# Shaping a nanobody against a bacterial PC4 domain

The target is a protein from Bacillota that contains the C-terminal domain of transcriptional coactivator p15 (PC4). The site consists of strand residues, many of them small or nonpolar, together with neighboring loops.

Target sequence: MARKSSEPIQFTIEETIGVLSTTANGWQKELNLVSWNGAQPKFDIRSWSPDHTKMGKGITLTNDEMAALKETIQAAGL

The binder is a 118-residue nanobody, numbered sequentially along its chain rather than by an antibody scheme.

Starting design: QVQLVESGGGLVQPGGSLRLSCVASGFTYRFLQANWFRQAPGKEREFVAGVLAYNNATYYADSVKGRFTVSRDDAKNTVYLQMNSLKPEDTGVYYCKRDYSGRSGPLWGQGTQVTVSS

Folding the sequences together gives this model.
Amino acid sequence: MARKSSEPIQFTIEETIGVLSTTANGWQKELNLVSWNGAQPKFDIRSWSPDHTKMGKGITLTNDEMAALKETIQAAGL
Amino acid sequence: QVQLVESGGGLVQPGGSLRLSCVASGFTYRFLQANWFRQAPGKEREFVAGVLAYNNATYYADSVKGRFTVSRDDAKNTVYLQMNSLKPEDTGVYYCKRDYSGRSGPLWGQGTQVTVSS
């Protein structure tokens, strides 16, 4: 069984929820809802170019993981 | 509709000052941040300065640090860029970019021209 893995990942930022920081070159770390390859949107924390044409390092969170993160932050008093 | 309008550009001699304004109208979304970008002829658009709404943190490109100051007046829905000690290399079209919660991308203004020349 062979799987093709060479195709570019497509993304759509469905909604910006928040901006966490901006660097001196204009890249910004954001919390967004992102659809990857047309799938149902997930939460995503990632660095982006200012026009969202280039993506940096980041992490995708499920709805359950985002809920757990919210509870964790609140419990820590942050 | 929802739009951003920059103003305050113009022609100024080296060493002079200008104050740019970015006024937003028609918005119902939560304001997250504002940034200033500039683009000189033949160059890519570059970050200049910005302010993050939730903590008022400010950010500056190295080339303008100490000379430019970003500020905001929420009552007027306006963000400012105070530009002091202007140099010829500051010449370009200055764009306001704003990020809002609940949108799929940033909003950009049409730009205001700044020319620093003797």
């Amino acid at each position: 069984m062979a799987r093709k893995s060479s195709e570019p990942i497509q993304f759509t930022i469905e909604e910006t929820i928040g901006v966490l920081s901006t660097t001196a070159n204009g890249w910004q770390k954001e919390l967004n809802l992102v659809s990857w390859n047309g799938a149902q949107p997930k939460f995503d924390i990632r660095s982006w170019s200012p026009d969202h044409t280039k993506m940096g390092k980041g992490i995708t969170l499920t709805n359950d993981e985002m809920a757990a993160l919210k509870e964790t932050i609140q419990a820590a008093g942050l | 509709q929802v739009q951003l309008v920059e103003s305050g550009g113009g022609l100024v001699q080296p060493g002079g000052s200008l104050r740019l304004s970015c006024v937003a109208s028609g918005f119902t979304y939560r304001f997250l941040q504002a940034n200033w970008f500039r683009q000189a002829p033949g160059k890519e658009r570059e970050f200049v300065a910005g302010v993050l709404a939730y903590n008022n943190a400010t950010y500056y490109a190295d080339s303008v640090k100490g000379r430019f100051t970003v500020s905001r007046d929420d009552a007027k829905n306006t963000v400012y860029l105070q530009m002091n000690s202007l140099k010829p290399e500051d010449t370009g079209v200055y764009y306001c970019k704003r990020d809002y919660s609940g949108r799929s991308g940033p909003l950009w203004g049409q730009g205001t021209q700044v020319t620093v020349s003797s």

On the target, the site runs from I13 to G26 and also takes in Q28, E30, P50 and H52. The starting nanobody sets L32, Q33, L52 and D99 around target V19, while its CDR3 loop hydrogen-bonds to the backbone of target T16 and I17. Framework residues F37 and F47 lie against the target's loops.

Every structure and binding verdict here comes from calculation, not experiment. Each candidate is built from, and compared with, the best design so far, called the incumbent.

## Candidate 1: L52V

With L52V, predicted binding is much weaker, and the starting design stays. L52, in CDR2, rests against target V19. Valine is shorter and branches nearer the backbone, so it might fit less well here, but the model cannot place this variant reliably enough to tell.

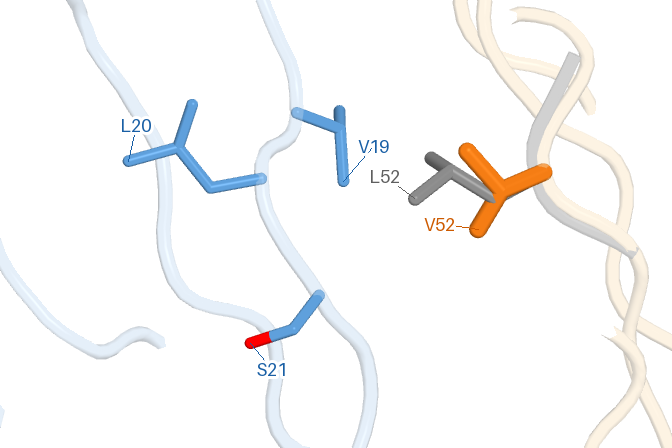
L52V on the earlier pose near target V19, L20 and S21, with the old side chain gray, the new one orange and target residues blue. Here and below, any dashes link polar atoms that lie close in one sampled model; the discussion ignores those that don't recur across predictions.

## Candidate 2: Q33A

Q33A is a better predicted binder and becomes the incumbent. In CDR1, Q33 touches target V19 and hydrogen-bonds to target T22 and Q28. Alanine keeps only the V19 contact, and the surroundings adjust: binder N35 now bonds to target Q28, while K97 lets go of it. Binder F37 also reaches target G26, and P106 meets target H52. A smaller side chain plausibly lets the surfaces settle together, outweighing the lost bonds.

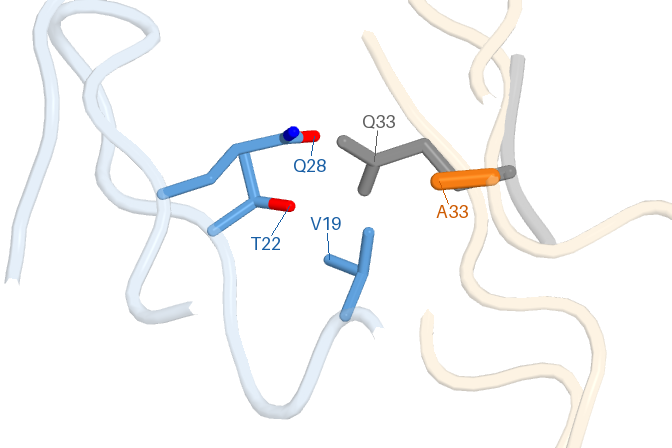
Q33A beside target V19, T22 and Q28.

## Candidate 3: P106V

P106V leaves predicted binding about the same and is not kept. The CDR3 proline sits against target H52, whereas valine only grazes target P50 and H52. The backbone hydrogen bond between binder R103 and target T16 also disappears. Neither contact seems decisive.

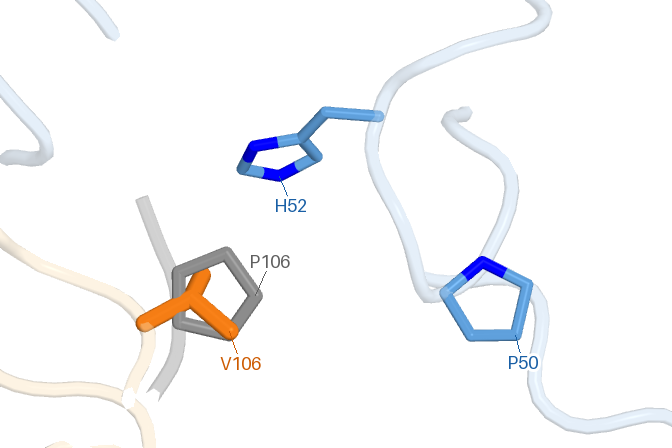
P106V near target P50 and H52.

## Candidate 4: N35D/S101G

The calculation strongly disfavors N35D/S101G, and the pair is dropped. In the incumbent, N35 of CDR1 hydrogen-bonds to target Q28, and S101 of CDR3 to the backbone of target I17. Aspartate trades a neutral amide for a charge, while glycine removes a hydroxyl and loosens the loop. No dependable arrangement emerges, and either replacement could be responsible.

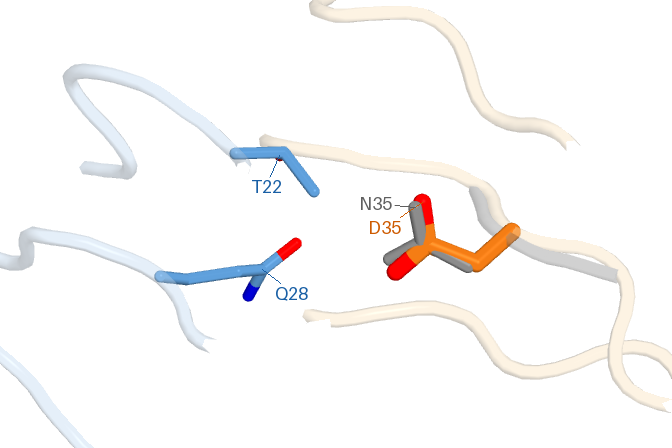
N35D laid onto the earlier pose, near target T22 and Q28.

## Candidate 5: N35H/S101L

N35H/S101L comes out far behind in the prediction, so the incumbent holds. Histidine puts a ring where the compact amide meets target Q28, and leucine's side chain cannot hydrogen-bond to target I17. Crowding or lost polar pairing could be the cause, but the predicted complex is too uncertain to say.

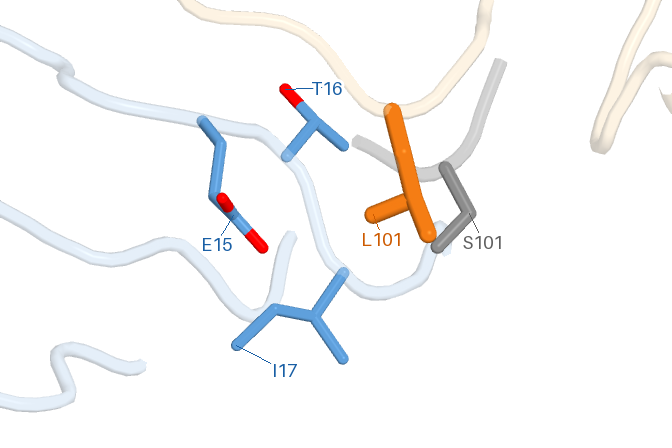
S101L laid onto the earlier pose, beside target E15, T16 and I17.

## Candidate 6: Y59R/S101Y

Y59R/S101Y is a much poorer predicted binder and is set aside. Arginine replaces the CDR2 aromatic ring lying against target T22 with a flexible, charged chain. Tyrosine retains a hydroxyl at 101, but holds it much farther out than serine does, perhaps too far for the target I17 backbone. The model finds no convincing fit, and the two effects cannot be separated.

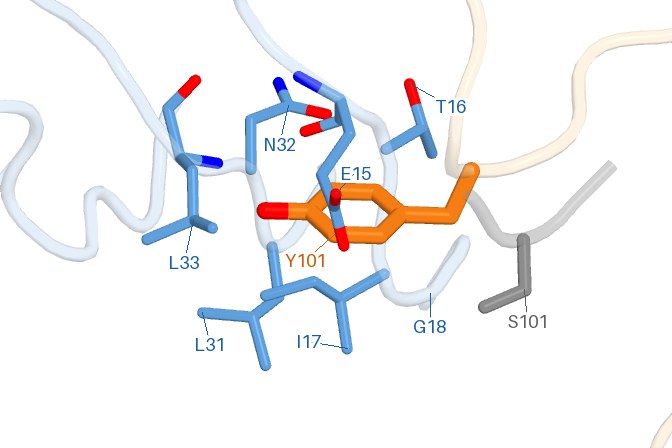
S101Y laid onto the earlier pose, with target E15 through G18 and target L31 through L33.

## Candidate 7: R103P

Predicted binding is essentially unchanged by R103P, which is not adopted. R103, in CDR3, forms a backbone-to-backbone hydrogen bond with target T16. Proline, which has no backbone NH, loses that bond and merely brushes target E14 and E15. As in candidate 3, the bond appears dispensable.

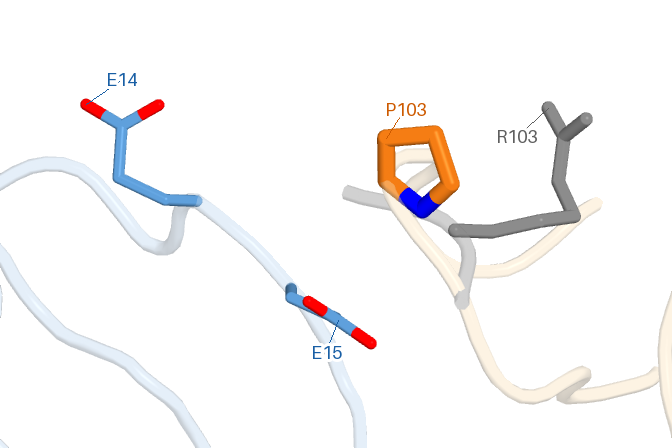
R103P near target E14 and E15.

## Candidate 8: Y59V/D99N

For Y59V/D99N, predicted binding is far weaker, and neither replacement is retained. D99, in CDR3, touches target V19 and hydrogen-bonds to target Q28, but lies near the like charge of target E30. Asparagine should ease that repulsion, though it also swaps a hydrogen-bond acceptor for a donor. Valine, meanwhile, offers target T22 less surface than tyrosine. With no trustworthy complex to inspect, the loss cannot be assigned to either.

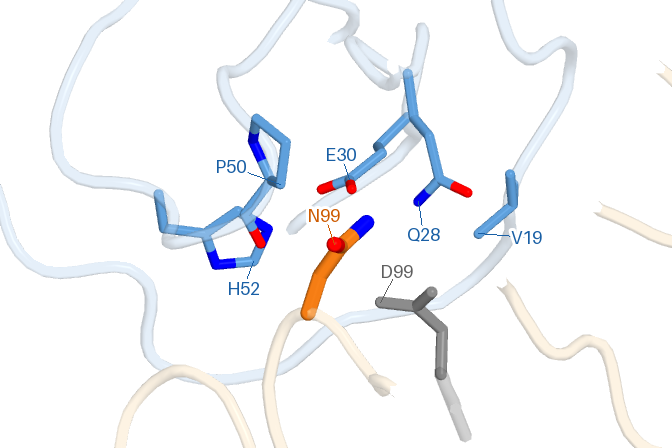
D99N laid onto the earlier pose, among target V19, Q28, E30, P50 and H52.

## Candidate 9: L52V

L52V, now made alongside A33, is favored by the calculation and joins the incumbent. In this background, leucine and valine both contact target V19 and S21, so the contacts do not explain the gain. The only difference from candidate 1 is Q33A. Since positions 33 and 52 both meet target V19, the best side chain at one may depend on the other.

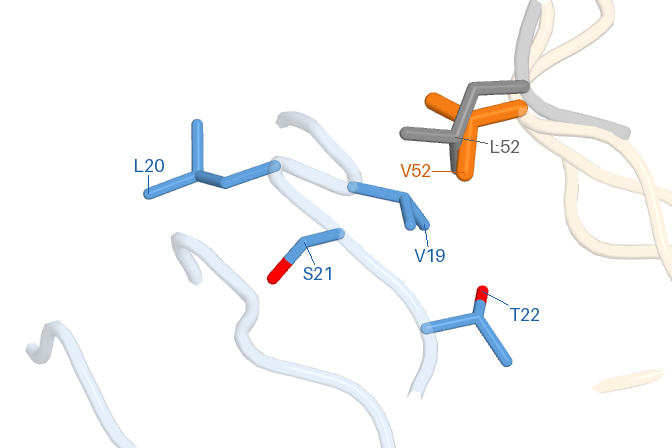
L52V beside target V19, L20, S21 and T22.

## Candidate 10: Y59P

Y59P falls far behind in the prediction and is discarded. Tyrosine covers target S21 and T22, while proline makes no consistent contact with the target. Binder R30 also loses a hydrogen bond to the target I17 backbone. Proline's restricted backbone may distort this part of CDR2, shifting the binder more widely.

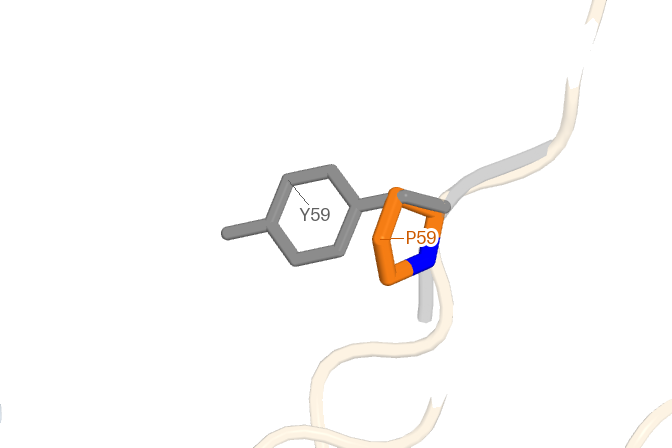
Y59P with the old binder laid onto the new pose, where no target residue is close enough to be drawn.

## Candidate 11: L32F/V52W

L32F/V52W is heavily disfavored by the calculation, leaving the incumbent in place. L32 lies over target G18 and V19, and V52 over target V19 and S21. Both aliphatic side chains become larger aromatic ones. Overcrowding around V19 is a reasonable guess, although the model settles on no clear binding mode and neither ring is tested alone.

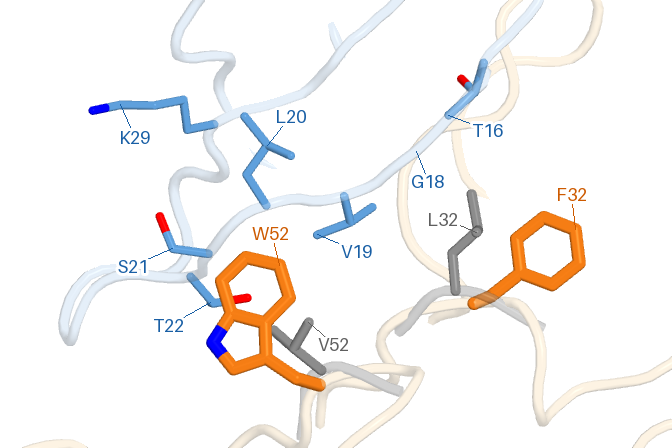
L32F/V52W laid onto the earlier pose, around target G18, V19, L20 and S21.

## Candidate 12: L32R

L32R is a poorer predicted binder and is not carried forward. Arginine preserves leucine's contacts with target G18 and V19 and adds a hydrogen bond to the target I17 backbone. However, binder R30 loses its own bond to that backbone. One bond is thus traded for another, perhaps at the cost of putting a charge on a patch better suited to leucine.

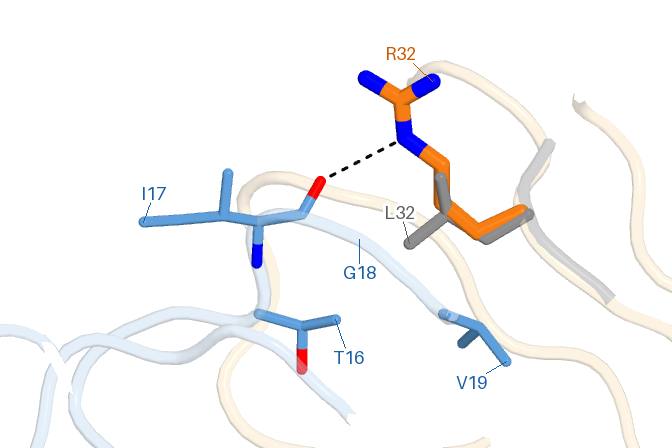
L32R beside target T16, I17, G18 and V19.

## Candidate 13: Y54A/Y59I

Predicted binding is stronger with Y54A/Y59I, and both CDR2 replacements enter the incumbent. Y54 rests on target L20, whereas alanine gives that up and only skims target V19. At 59, the contact moves from target S21 and T22 to target T22, T23 and A24. Isoleucine may suit the methyl groups there, or removing Y54 may let the loop sit better. The gain belongs to the pair.

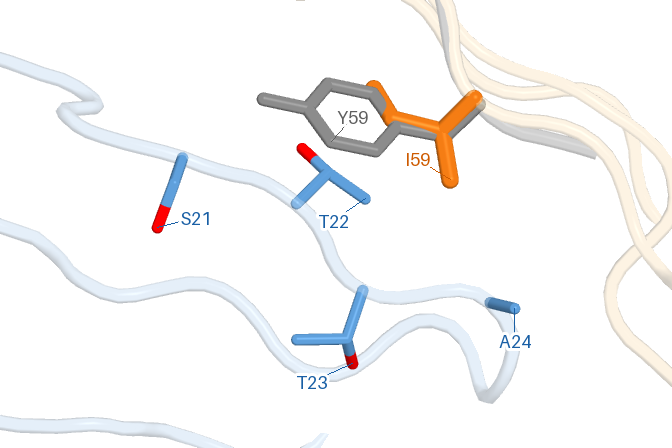
Y59I beside target S21, T22, T23 and A24.

## Candidate 14: L32V/D99Y

L32V/D99Y comes out behind in the prediction and is left out. Valine touches target G18 but no longer reaches V19. Tyrosine removes the charge near target E30, keeps the V19 contact and the Q28 hydrogen bond, and also leans against Q28.

Binder S101 and R103 gain hydrogen bonds to target I17 and T16, respectively. Yet binder F37, K97 and P106 lose their packing with target G26, P50 and H52. This suggests a shift toward the strand at the expense of packing elsewhere, which either replacement could drive.

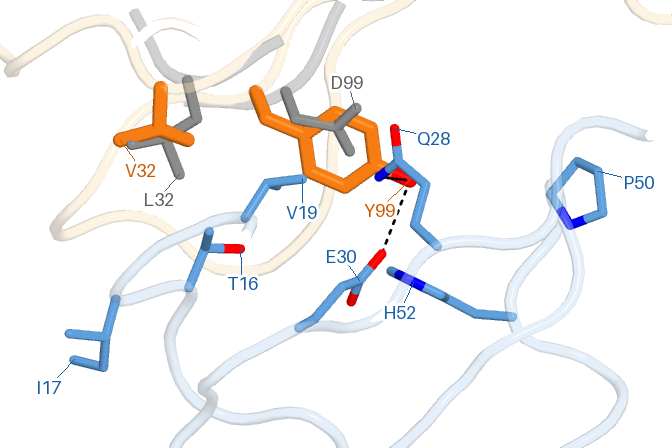
L32V/D99Y with target T16, I17, V19, Q28, E30, P50 and H52.

## Candidate 15: G105Q

The calculation puts G105Q roughly level with the incumbent, which stays. This CDR3 glycine is just within reach of target H52, and glutamine makes only glancing contact with target D51 and H52. Binder R103 picks up a backbone hydrogen bond to target T16, without evident benefit. Position 105 appears peripheral.

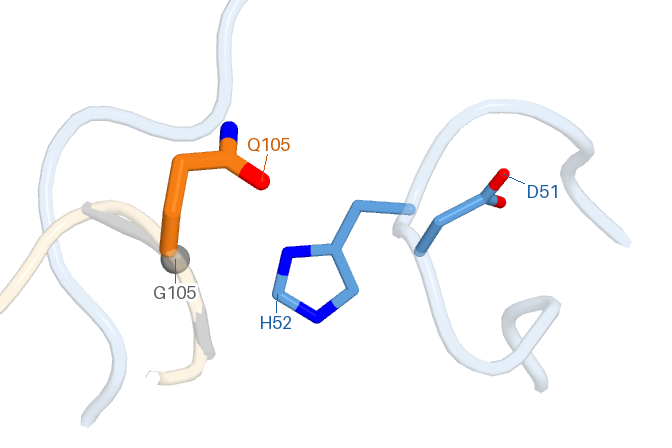
G105Q near target D51 and H52.

## Candidate 16: L32F/N35T

With L32F/N35T, predicted binding is much weaker, and the pair is rejected. Phenylalanine adds bulk where leucine meets target G18 and V19, and threonine may be too short to maintain the bond to target Q28. The model again cannot position the binder with confidence. L32F is shared with candidate 11, which makes it suspect without isolating it.

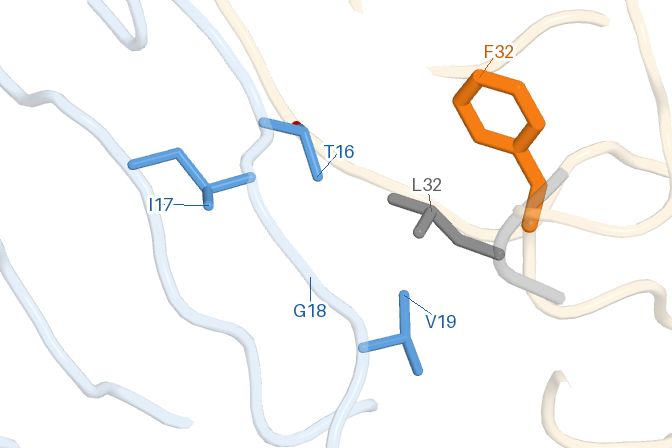
L32F laid onto the earlier pose, beside target T16, I17, G18 and V19.

## What this target wants

The best design overall is candidate 13, which carries Q33A/L52V/Y54A/Y59I. It is a far better predicted binder than the start, with a confidently modelled interface.

Final design: QVQLVESGGGLVQPGGSLRLSCVASGFTYRFLAANWFRQAPGKEREFVAGVVAANNATIYADSVKGRFTVSRDDAKNTVYLQMNSLKPEDTGVYYCKRDYSGRSGPLWGQGTQVTVSS

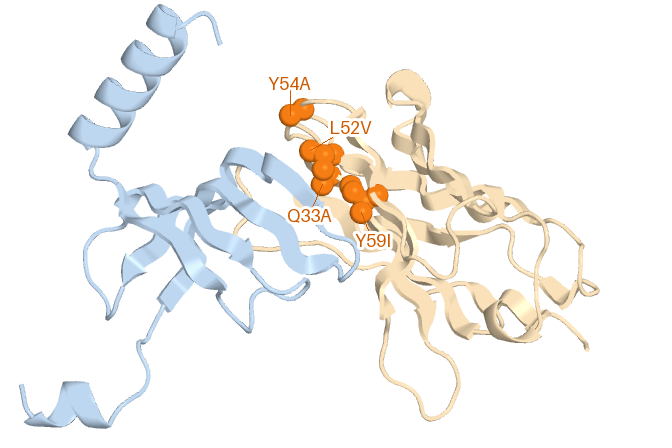
The final complex, with the target pale blue, the binder pale orange and side chains that differ from the start shown as orange spheres.

The predictions favor modest nonpolar side chains around target V19: leucine at binder position 32, alanine at 33 and, once that alanine is present, valine at 52. They also favor isoleucine at 59, against target T22 through A24, in combination with alanine at 54. Framework F47 covers target T22 and A24 through G26, while F37, K97 and W108 gather around target P50. Of these framework and CDR3 contacts, none is probed by replacing the residue.

Target Q28 takes polar partners, binder N35 and D99, and binder G102 pairs with the backbone of target T16. Every candidate replacing N35, D99 or S101 is disfavored, so keeping them is prudent, although each such candidate carries a second replacement. Positions 103, 105 and 106 tolerate the changes tried.

The calculations argue against arginine at 32, proline at 59 and paired aromatic rings at 32 and 52. Across these candidates, the predicted gains come from smaller side chains in CDR1 and CDR2, while adding a hydrogen bond or removing a like charge is no guarantee of improvement.